Antibody replacements against a Mesorhizobium lipocalin-like protein

How does an antibody grip a surface that mixes small side chains, hydrophobic patches and charges of both signs? On this lipocalin-like domain-containing protein from Mesorhizobium, the site spans strands bearing glycine, alanine, larger aliphatic residues and acids, with loops supplying proline and arginine. A binder must cover the nonpolar parts while leaving polar groups with either a partner or access to water.

Target sequence: MPPGEDVPAKYVAFSGIWGGQLDGMYDGKLAVLTITRGGNVTATYAWGDVADNKPGVADGEGKIFGNTLKLRRLPNGADVSAVIQADGTLAVTYGLADRTYTGTFTKQ

Starting antibody Fv: VH: EVQLVQSGAEVKKPGASVKVSCKASGYIFLYYIMHWVRQAPGQGLEWIGGISALLDVTIYRRKFQGRVTMTADTSTSTVYMELSSLRSEDTAVYYCARQNLYAFGYWGQGTLVTVSS VL: DVQVTQSPSSLSASVGDRVTITCRSSQSLDSPGGEILLSWYLHKPGKAPQLLIYEASKRASGVPDRFSGSGSGTDFTLTISSLQPEDFATYYCMQLDGAIYTFGQGTKVEIK

A model of the two together, with the target as the first chain:
């Protein structure tokens, strides 16, 4: 469901399908499906291999605070956040266990 | 109204393949992950795998890796599950189920697949 | 793979009885900042499974109040507070660990 008419333009910038690589090697895909006026988000995230974690996909929820979207913890234990950049990309941080992976995702 | 309508019963010989379809309606097909679950006679429910048509990702339980293929046709809102190298132990009712967050809230009616010589 | 064990495998109970079914995961299902990744299903012969409880304790739409779920960590319980004739069925818990969904082996509830 697309963002509603009264959703701030800054939140609407998160809409769409995003893809990239974490630390230049681990594939990730993020689909931001719905966004509410209050910054609540439904999404789907697909992750590739990260260390011993096998690839997976899950739907989930998130919330936008300012220029940052934070997803609820994924079923594999990962914490994902994305910062919208001035050039229209997302700076993604993927935290799993005690490690952090970062990458730039582009709209597909 | 969300509906998942599956293809009809199949009878197959050992070694053959079967392809079961699940046609979705009443929601935005691409927004939801579809799963397949089976139940053999006298056995419990067994998850086989899932597909995100939107992200073009499939995940299979290790037991089925190499024998199962899940695909989607977005133009018909249909998911398919193909199981190859069939054995008598693959006799079961196969269900598609739509994920809602981390649970399966909507289910197809089931497709009986019988594998016999 | 994370394993899920239900008990009992079957039980017989009378209409009006309180019935308790347990589900134990080999690994904690707690997710600080996230949801508890366990759900409960009812399955009757000739019908599709039906979601009863999601996120360990939340009733799905249309599910009667007599069904409740509880638990955390590795131990979870489905309770039917007053068994009705239509509750004759097999009950399954399901967990999600990573990207893998695993059902318990089921608990058959017979009305007697």
């Amino acid at each position: 469901m697309p963002p509603g008419e009264d959703v701030p333009a800054k939140y609407v910038a998160f809409s769409g399908i995003w893809g990239g690589q974490l630390d230049g090697m681990y594939d990730g895909k993020l689909a931001v499906l719905t966004i509410t006026r209050g910054g609540n988000v439904t999404a789907t995230y697909a992750w590739g291999d990260v260390a011993d974690n096998k690839p997976g996909v899950a739907d989930g929820e998130g919330k936008i605070f300012g220029n940052t979207l934070k997803l609820r913890r994924l079923p594999n234990g990962a914490d994902v956040s994305a910062v919208i950049q001035a050039d229209g990309t997302l700076a993604v941080t993927y935290g799993l266990a005690d490690r952090t992976y970062t990458g730039t995702f582009t709209k597909q | 109204e969300v509906q998942l309508v599956q293809s009809g019963a199949e009878v197959k010989k050992p070694g053959a393949s079967v392809k079961v379809s699940c046609k979705a309606s009443g929601y935005i097909f691409l927004y939801y992950i579809m799963h397949w679950v089976r139940q053999a006679p006298g056995q419990g429910l067994e998850w086989i795998g899932g597909i995100s048509a939107l992200l073009d990702v499939t995940i299979y339980r290790r037991k089925f890796q190499g024998r199962v293929t899940m695909t989607a046709d977005t133009s018909t809102s249909t998911v398919y599950m193909e199981l190859s190298s069939l054995r008598s132990e693959d006799t079961a009712v196969y269900y598609c189920a739509r994920q809602n967050l981390y649970a399966f809230g909507y289910w197809g009616q089931g497709t009986l697949v019988t594998v016999s010589s | 793979d994370v394993q899920v064990t239900q008990s009992p495998s079957s039980l017989s109970a009378s209409v009006g009885d309180r019935v308790t079914i347990t589900c134990r995961s080999s690994q904690s299902l707690d997710s600080p900042g996230g949801e508890i990744l366990l759900s409960w299903y009812l399955h009757k012969p000739g019908k599709a499974p039906q979601l009863l409880i999601y996120e360990a304790s939340k009733r799905a739409s249309g599910v009667p109040d007599r069904f409740s779920g509880s638990g955390s960590g590795t131990d979870f319980t489905l309770t039917i507070s007053s068994l009705q004739p239509e509750d004759f069925a097999t009950y399954y818990c399901m967990q999600l660990d990573g990207a893998i969904y695993t059902f318990g082996q089921g608990t058959k509830v017979e009305i007697k």

HC and LC mark the antibody's heavy and light chains, and numbering is sequential along each chain. All structures and binding effects are computed estimates that experiments would have to confirm. Each variant is built on the current lead, initially the starting antibody.

Versus the start, HC L55N with LC S31Q is predicted to bind about equally well, and neither replacement is kept. In CDR-H2, Leu55 lies against target Lys29, Thr44, Tyr45 and Ala46, its backbone hydrogen-bonding to Lys29. Asparagine retains only Ala46 but bonds to the target Gly56 backbone. In CDR-L1, position 31 grazes target Pro75 instead of Arg73. The antibody shifts, and gains and losses may cancel.

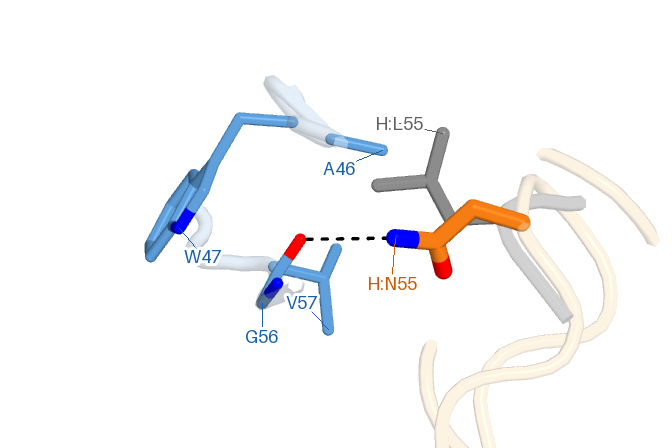
HC L55N near target Ala46, Trp47, Gly56 and Val57, with the old binder overlaid on the new pose, the old side chain gray, the new orange and target residues blue. Only one of the repeated predictions is pictured each time, with dashes for its possible hydrogen bonds; a bond that most other predictions lack is treated as absent in the text.

The HC I28V variant looks, in the prediction, like a far worse binder than the current lead and is dropped. Ile28, in CDR-H1, has no consistent target contact, yet removing one carbon leaves the antibody without a reliable placement. The contacts do not explain this.

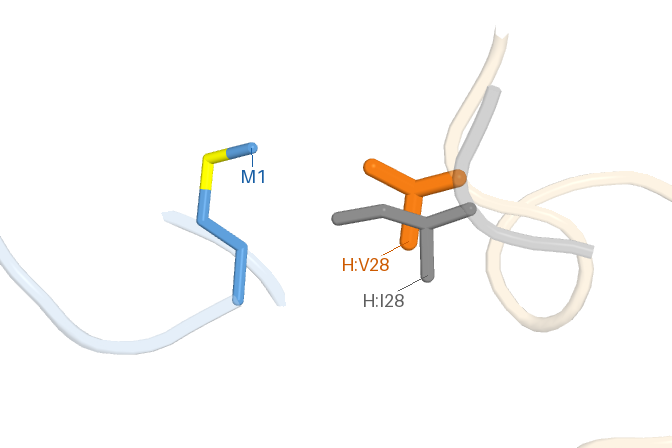
HC I28V near target Met1.

Variant HC Y31Q brings a large computed loss in affinity, so tyrosine stays. This CDR-H1 ring rests on target Met1 and Leu33, whereas with glutamine the complex cannot be modelled with confidence. A flexible, polar amide probably covers these hydrophobic side chains poorly.

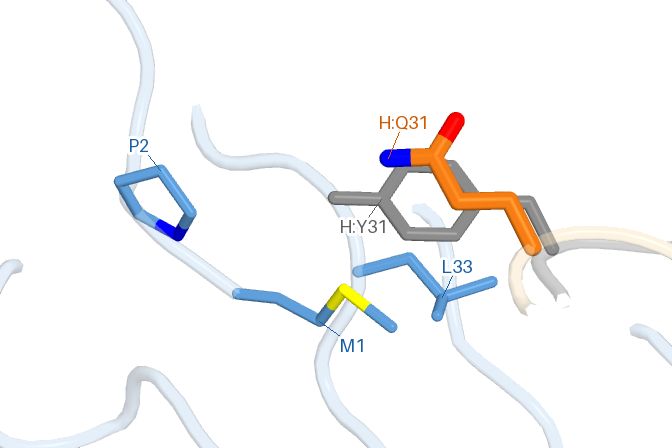
HC Y31Q with target Met1, Pro2 and Leu33.

Versus the current lead, HC Y102N is predicted to bind far better, and it takes over. In CDR-H3, Tyr102 hydrogen-bonds to the backbone of target Asp59 and leans on Pro75, while asparagine merely brushes Pro75. Since contacts are only lost, they leave the improvement unexplained.

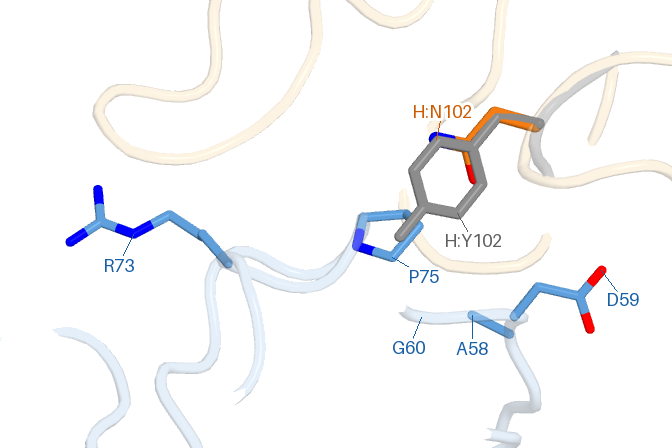
HC Y102N with target Asp59, Gly60, Arg73 and Pro75.

The HC Q99K variant is modelled as a far worse binder and is discarded. Gln99 in CDR-H3 touches target Asp59, so lysine might seem to offer a salt bridge, but no dependable binding arrangement emerges. Burying a charge is costly, and a nearby acid may not compensate unless the geometry fits.

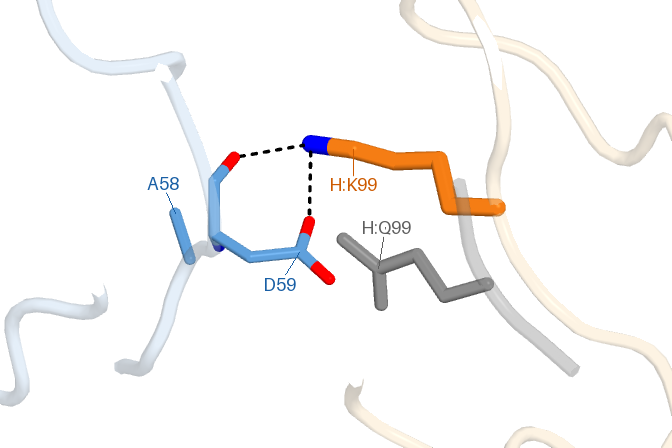
HC Q99K beside target Ala58 and Asp59.

Variant LC E35P gives a predicted gain in affinity and becomes the current lead. Glu35 in CDR-L1 forms a salt bridge with target Arg72; proline gives that up but stays against the arginine. Meanwhile, HC Asn102 gains packing and hydrogen bonds with target Asp59. Proline restricts the backbone and may favor a useful loop shape.

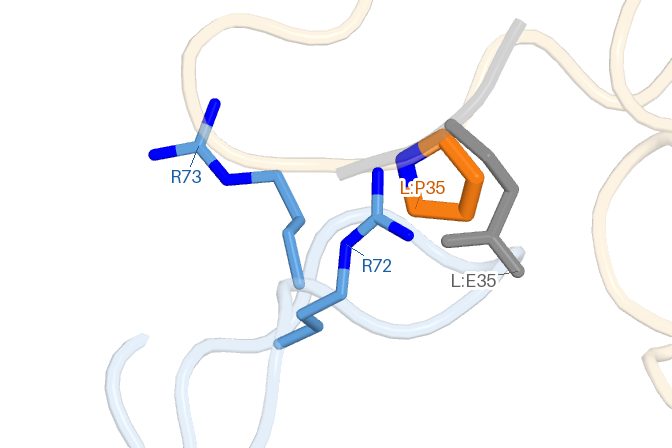
LC E35P beside target Arg72 and Arg73.

Against this new lead, HC I59M is expected to bind worse and is not kept. Ile59 in CDR-H2 covers target Gly56. Methionine also reaches target Val57, and other heavy-chain contacts appear, but LC Ala99 leaves Gly56. The extra reach may not repay the cost of ordering a more flexible side chain.

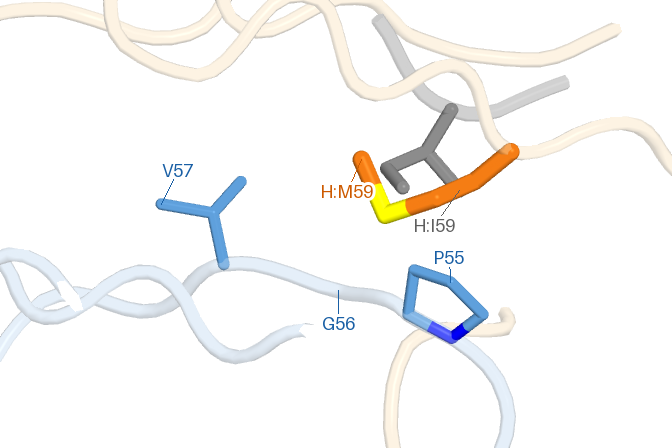
HC I59M with target Pro55, Gly56 and Val57.

The HC Y31F variant looks neither better nor worse in predicted binding, so the lead stands. Phenylalanine preserves the contact with target Leu33 and picks up Met1, while HC Ile33 reaches target Thr44. Alongside the glutamine result, this suggests that the ring matters more than its hydroxyl.

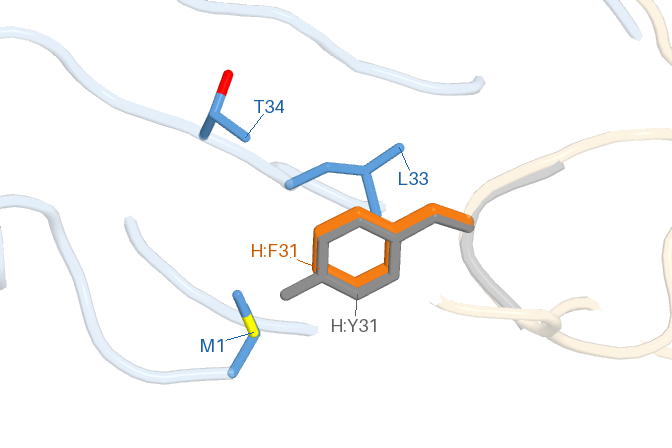
HC Y31F with target Met1, Leu33 and Thr34.

Variant LC A99F shows a computed loss in affinity and is set aside. At this CDR-L3 position, alanine and phenylalanine both meet target Gly56. The ring finds no additional partner, and its bulk may be awkward so close to the target backbone.

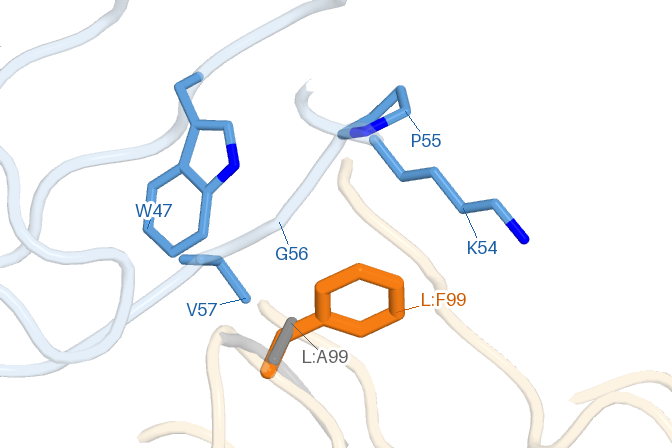
LC A99F near target Trp47, Pro55 and Gly56.

Versus the current lead, HC L54I is predicted to bind about equally well, and leucine remains. Both isomers contact target Ile17 from CDR-H2, and isoleucine adds Ala31. Nearby packing grows, but HC Asn102 loses part of its hold on target Asp59, possibly offsetting the gains.

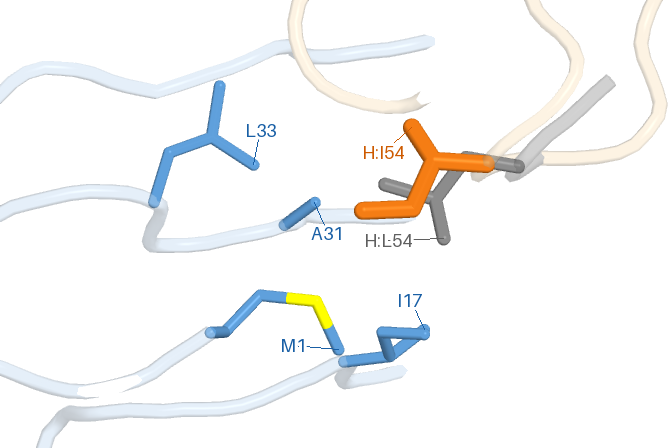
HC L54I with target Met1, Ile17, Ala31 and Leu33.

The variant combining HC N102Y and LC Y101F is modelled as a better binder, and both replacements are carried forward. The restored tyrosine exchanges asparagine's bonds to target Asp59 for a hydrogen bond to Glu61 and packing against Pro75. HC Gln99 also releases Asp59. LC position 101, in CDR-L3, makes no lasting target contact with either ring. Removing its hydroxyl might help HC Tyr102 settle differently than at the start, but neither replacement can be credited alone.

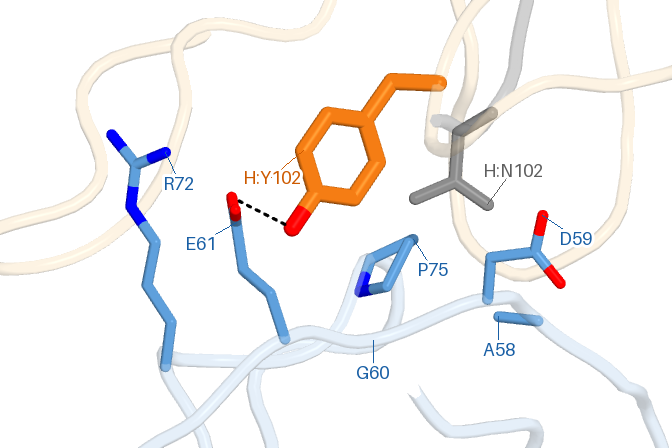
HC N102Y with target Asp59, Glu61, Arg72 and Pro75.

Variant HC Y31F with LC P35L produces a large predicted loss in affinity and is dropped. HC Phe31 keeps target Met1 and Leu33 but loses Thr34, while LC Leu35 touches target Arg72 as proline does. The bond from HC Tyr102 to target Glu61 disappears. Because Y31F alone is neutral in an earlier lead, suspicion falls on losing proline, though this pairing does not isolate it.

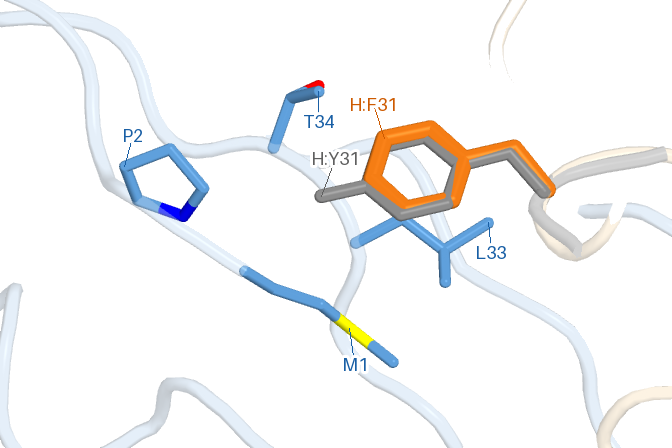
HC Y31F with target Met1, Pro2, Leu33 and Thr34.

Compared with the current lead, LC G34Y is computed to bind far worse, so glycine stays. Gly34 in CDR-L1 only skims target Arg72 and Arg73. Tyrosine packs against both, yet HC Tyr102 again loses its bond to target Glu61. Added bulk, or the loss of glycine's backbone freedom, may disturb the fit elsewhere.

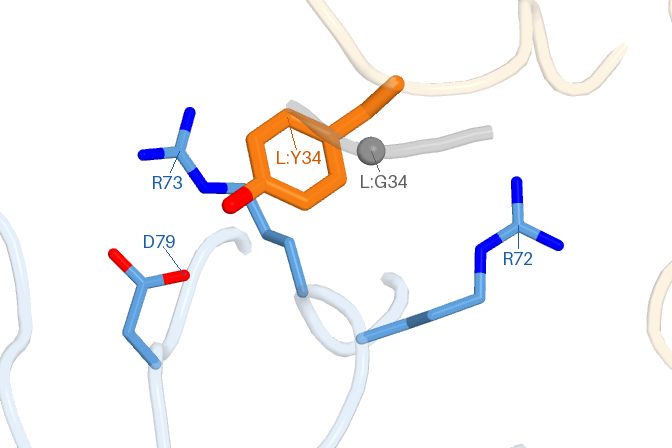
LC G34Y with target Arg72, Arg73 and Asp79.

The LC A99P variant looks about level with the current lead in predicted binding and is not adopted. Alanine here touches target Trp47 and Gly56, and proline does the same. Given the phenylalanine result, the position seems to prefer compact residues.

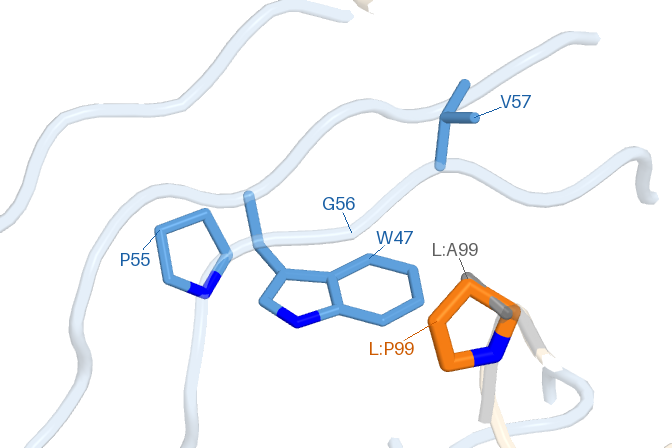
LC A99P with target Trp47, Pro55, Gly56 and Val57.

Variant LC K58N yields essentially no change in computed affinity, so lysine is retained. Lys58 in CDR-L2 sits near the similarly charged target Arg72, whereas asparagine has no persistent target contact. The repulsion removed may be weak, perhaps screened by water or balanced by LC Glu55.

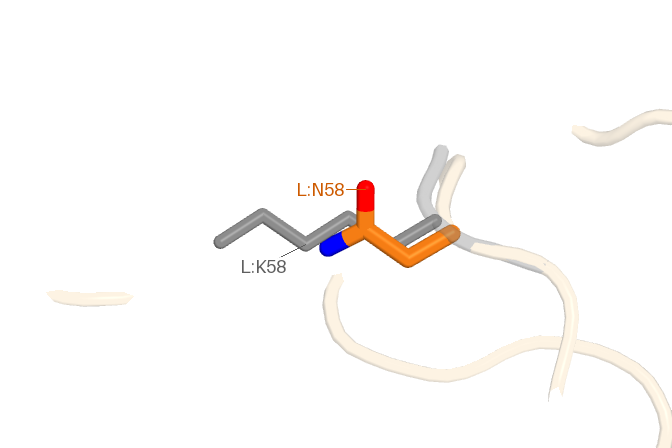
LC K58N, with no target residue close enough to draw.

Versus the current lead, HC Y31W is predicted to bind about as well, leaving the lead unchanged. Tryptophan covers target Met1, Leu33 and Thr34 just as tyrosine does. The patch appears to accept a larger aromatic face without rewarding it.

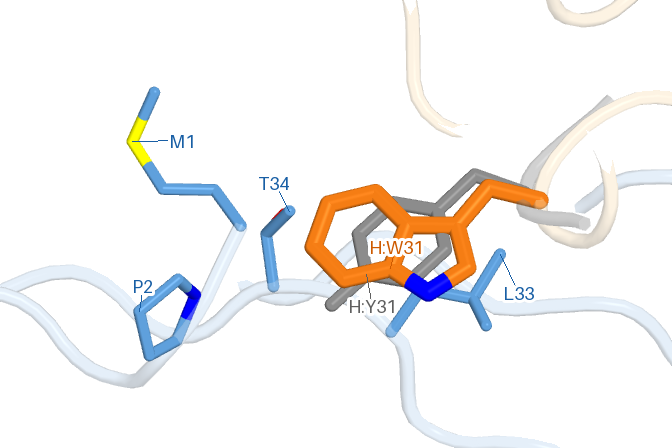
HC Y31W with target Met1, Pro2, Leu33 and Thr34.

The best design overall differs from the start by LC E35P and LC Y101F, with HC position 102 back at tyrosine. It is predicted to bind far better than the start, and its interface is modelled with confidence.

Final antibody Fv: VH: EVQLVQSGAEVKKPGASVKVSCKASGYIFLYYIMHWVRQAPGQGLEWIGGISALLDVTIYRRKFQGRVTMTADTSTSTVYMELSSLRSEDTAVYYCARQNLYAFGYWGQGTLVTVSS VL: DVQVTQSPSSLSASVGDRVTITCRSSQSLDSPGGPILLSWYLHKPGKAPQLLIYEASKRASGVPDRFSGSGSGTDFTLTISSLQPEDFATYYCMQLDGAIFTFGQGTKVEIK

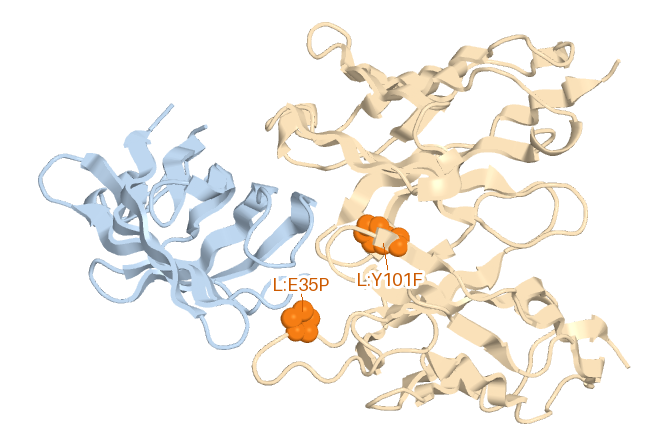
The final complex, with the target pale blue, the antibody pale orange and side chains that differ from the start as orange spheres.

For this target, the predictions favor hydrophobic cover over the strands. HC position 31 suits an aromatic ring against target Met1 and Leu33, with tyrosine, phenylalanine and tryptophan performing similarly. Aliphatic HC Ile33, Leu54, Leu55, Val57 and Ile59 cover the surface around target Ile17, Ala46 and Gly56 to Ala58. Isoleucine also serves at HC 54, and it is preferred to methionine at HC 59.

Hydrogen bonds complement that packing. The backbones of HC Leu55, HC Leu101 and LC Gly98 engage target Lys29, Asp59 and Pro75, respectively. HC position 102 depends on context: asparagine is favored in the starting antibody, while tyrosine, bonded to target Glu61, belongs to the best combination alongside LC Pro35 and Phe101.

On the light chain, the predictions favor compact residues: glycine at 34 and proline at 35 beside target Arg72, and alanine or proline at 99 against target Trp47 and Gly56. They argue against bulky aromatics at LC 34 and 99, glutamine at HC 31, lysine at HC 99 and valine at HC 28. Extra contacts or a seemingly better charge match are not enough by themselves to raise predicted affinity.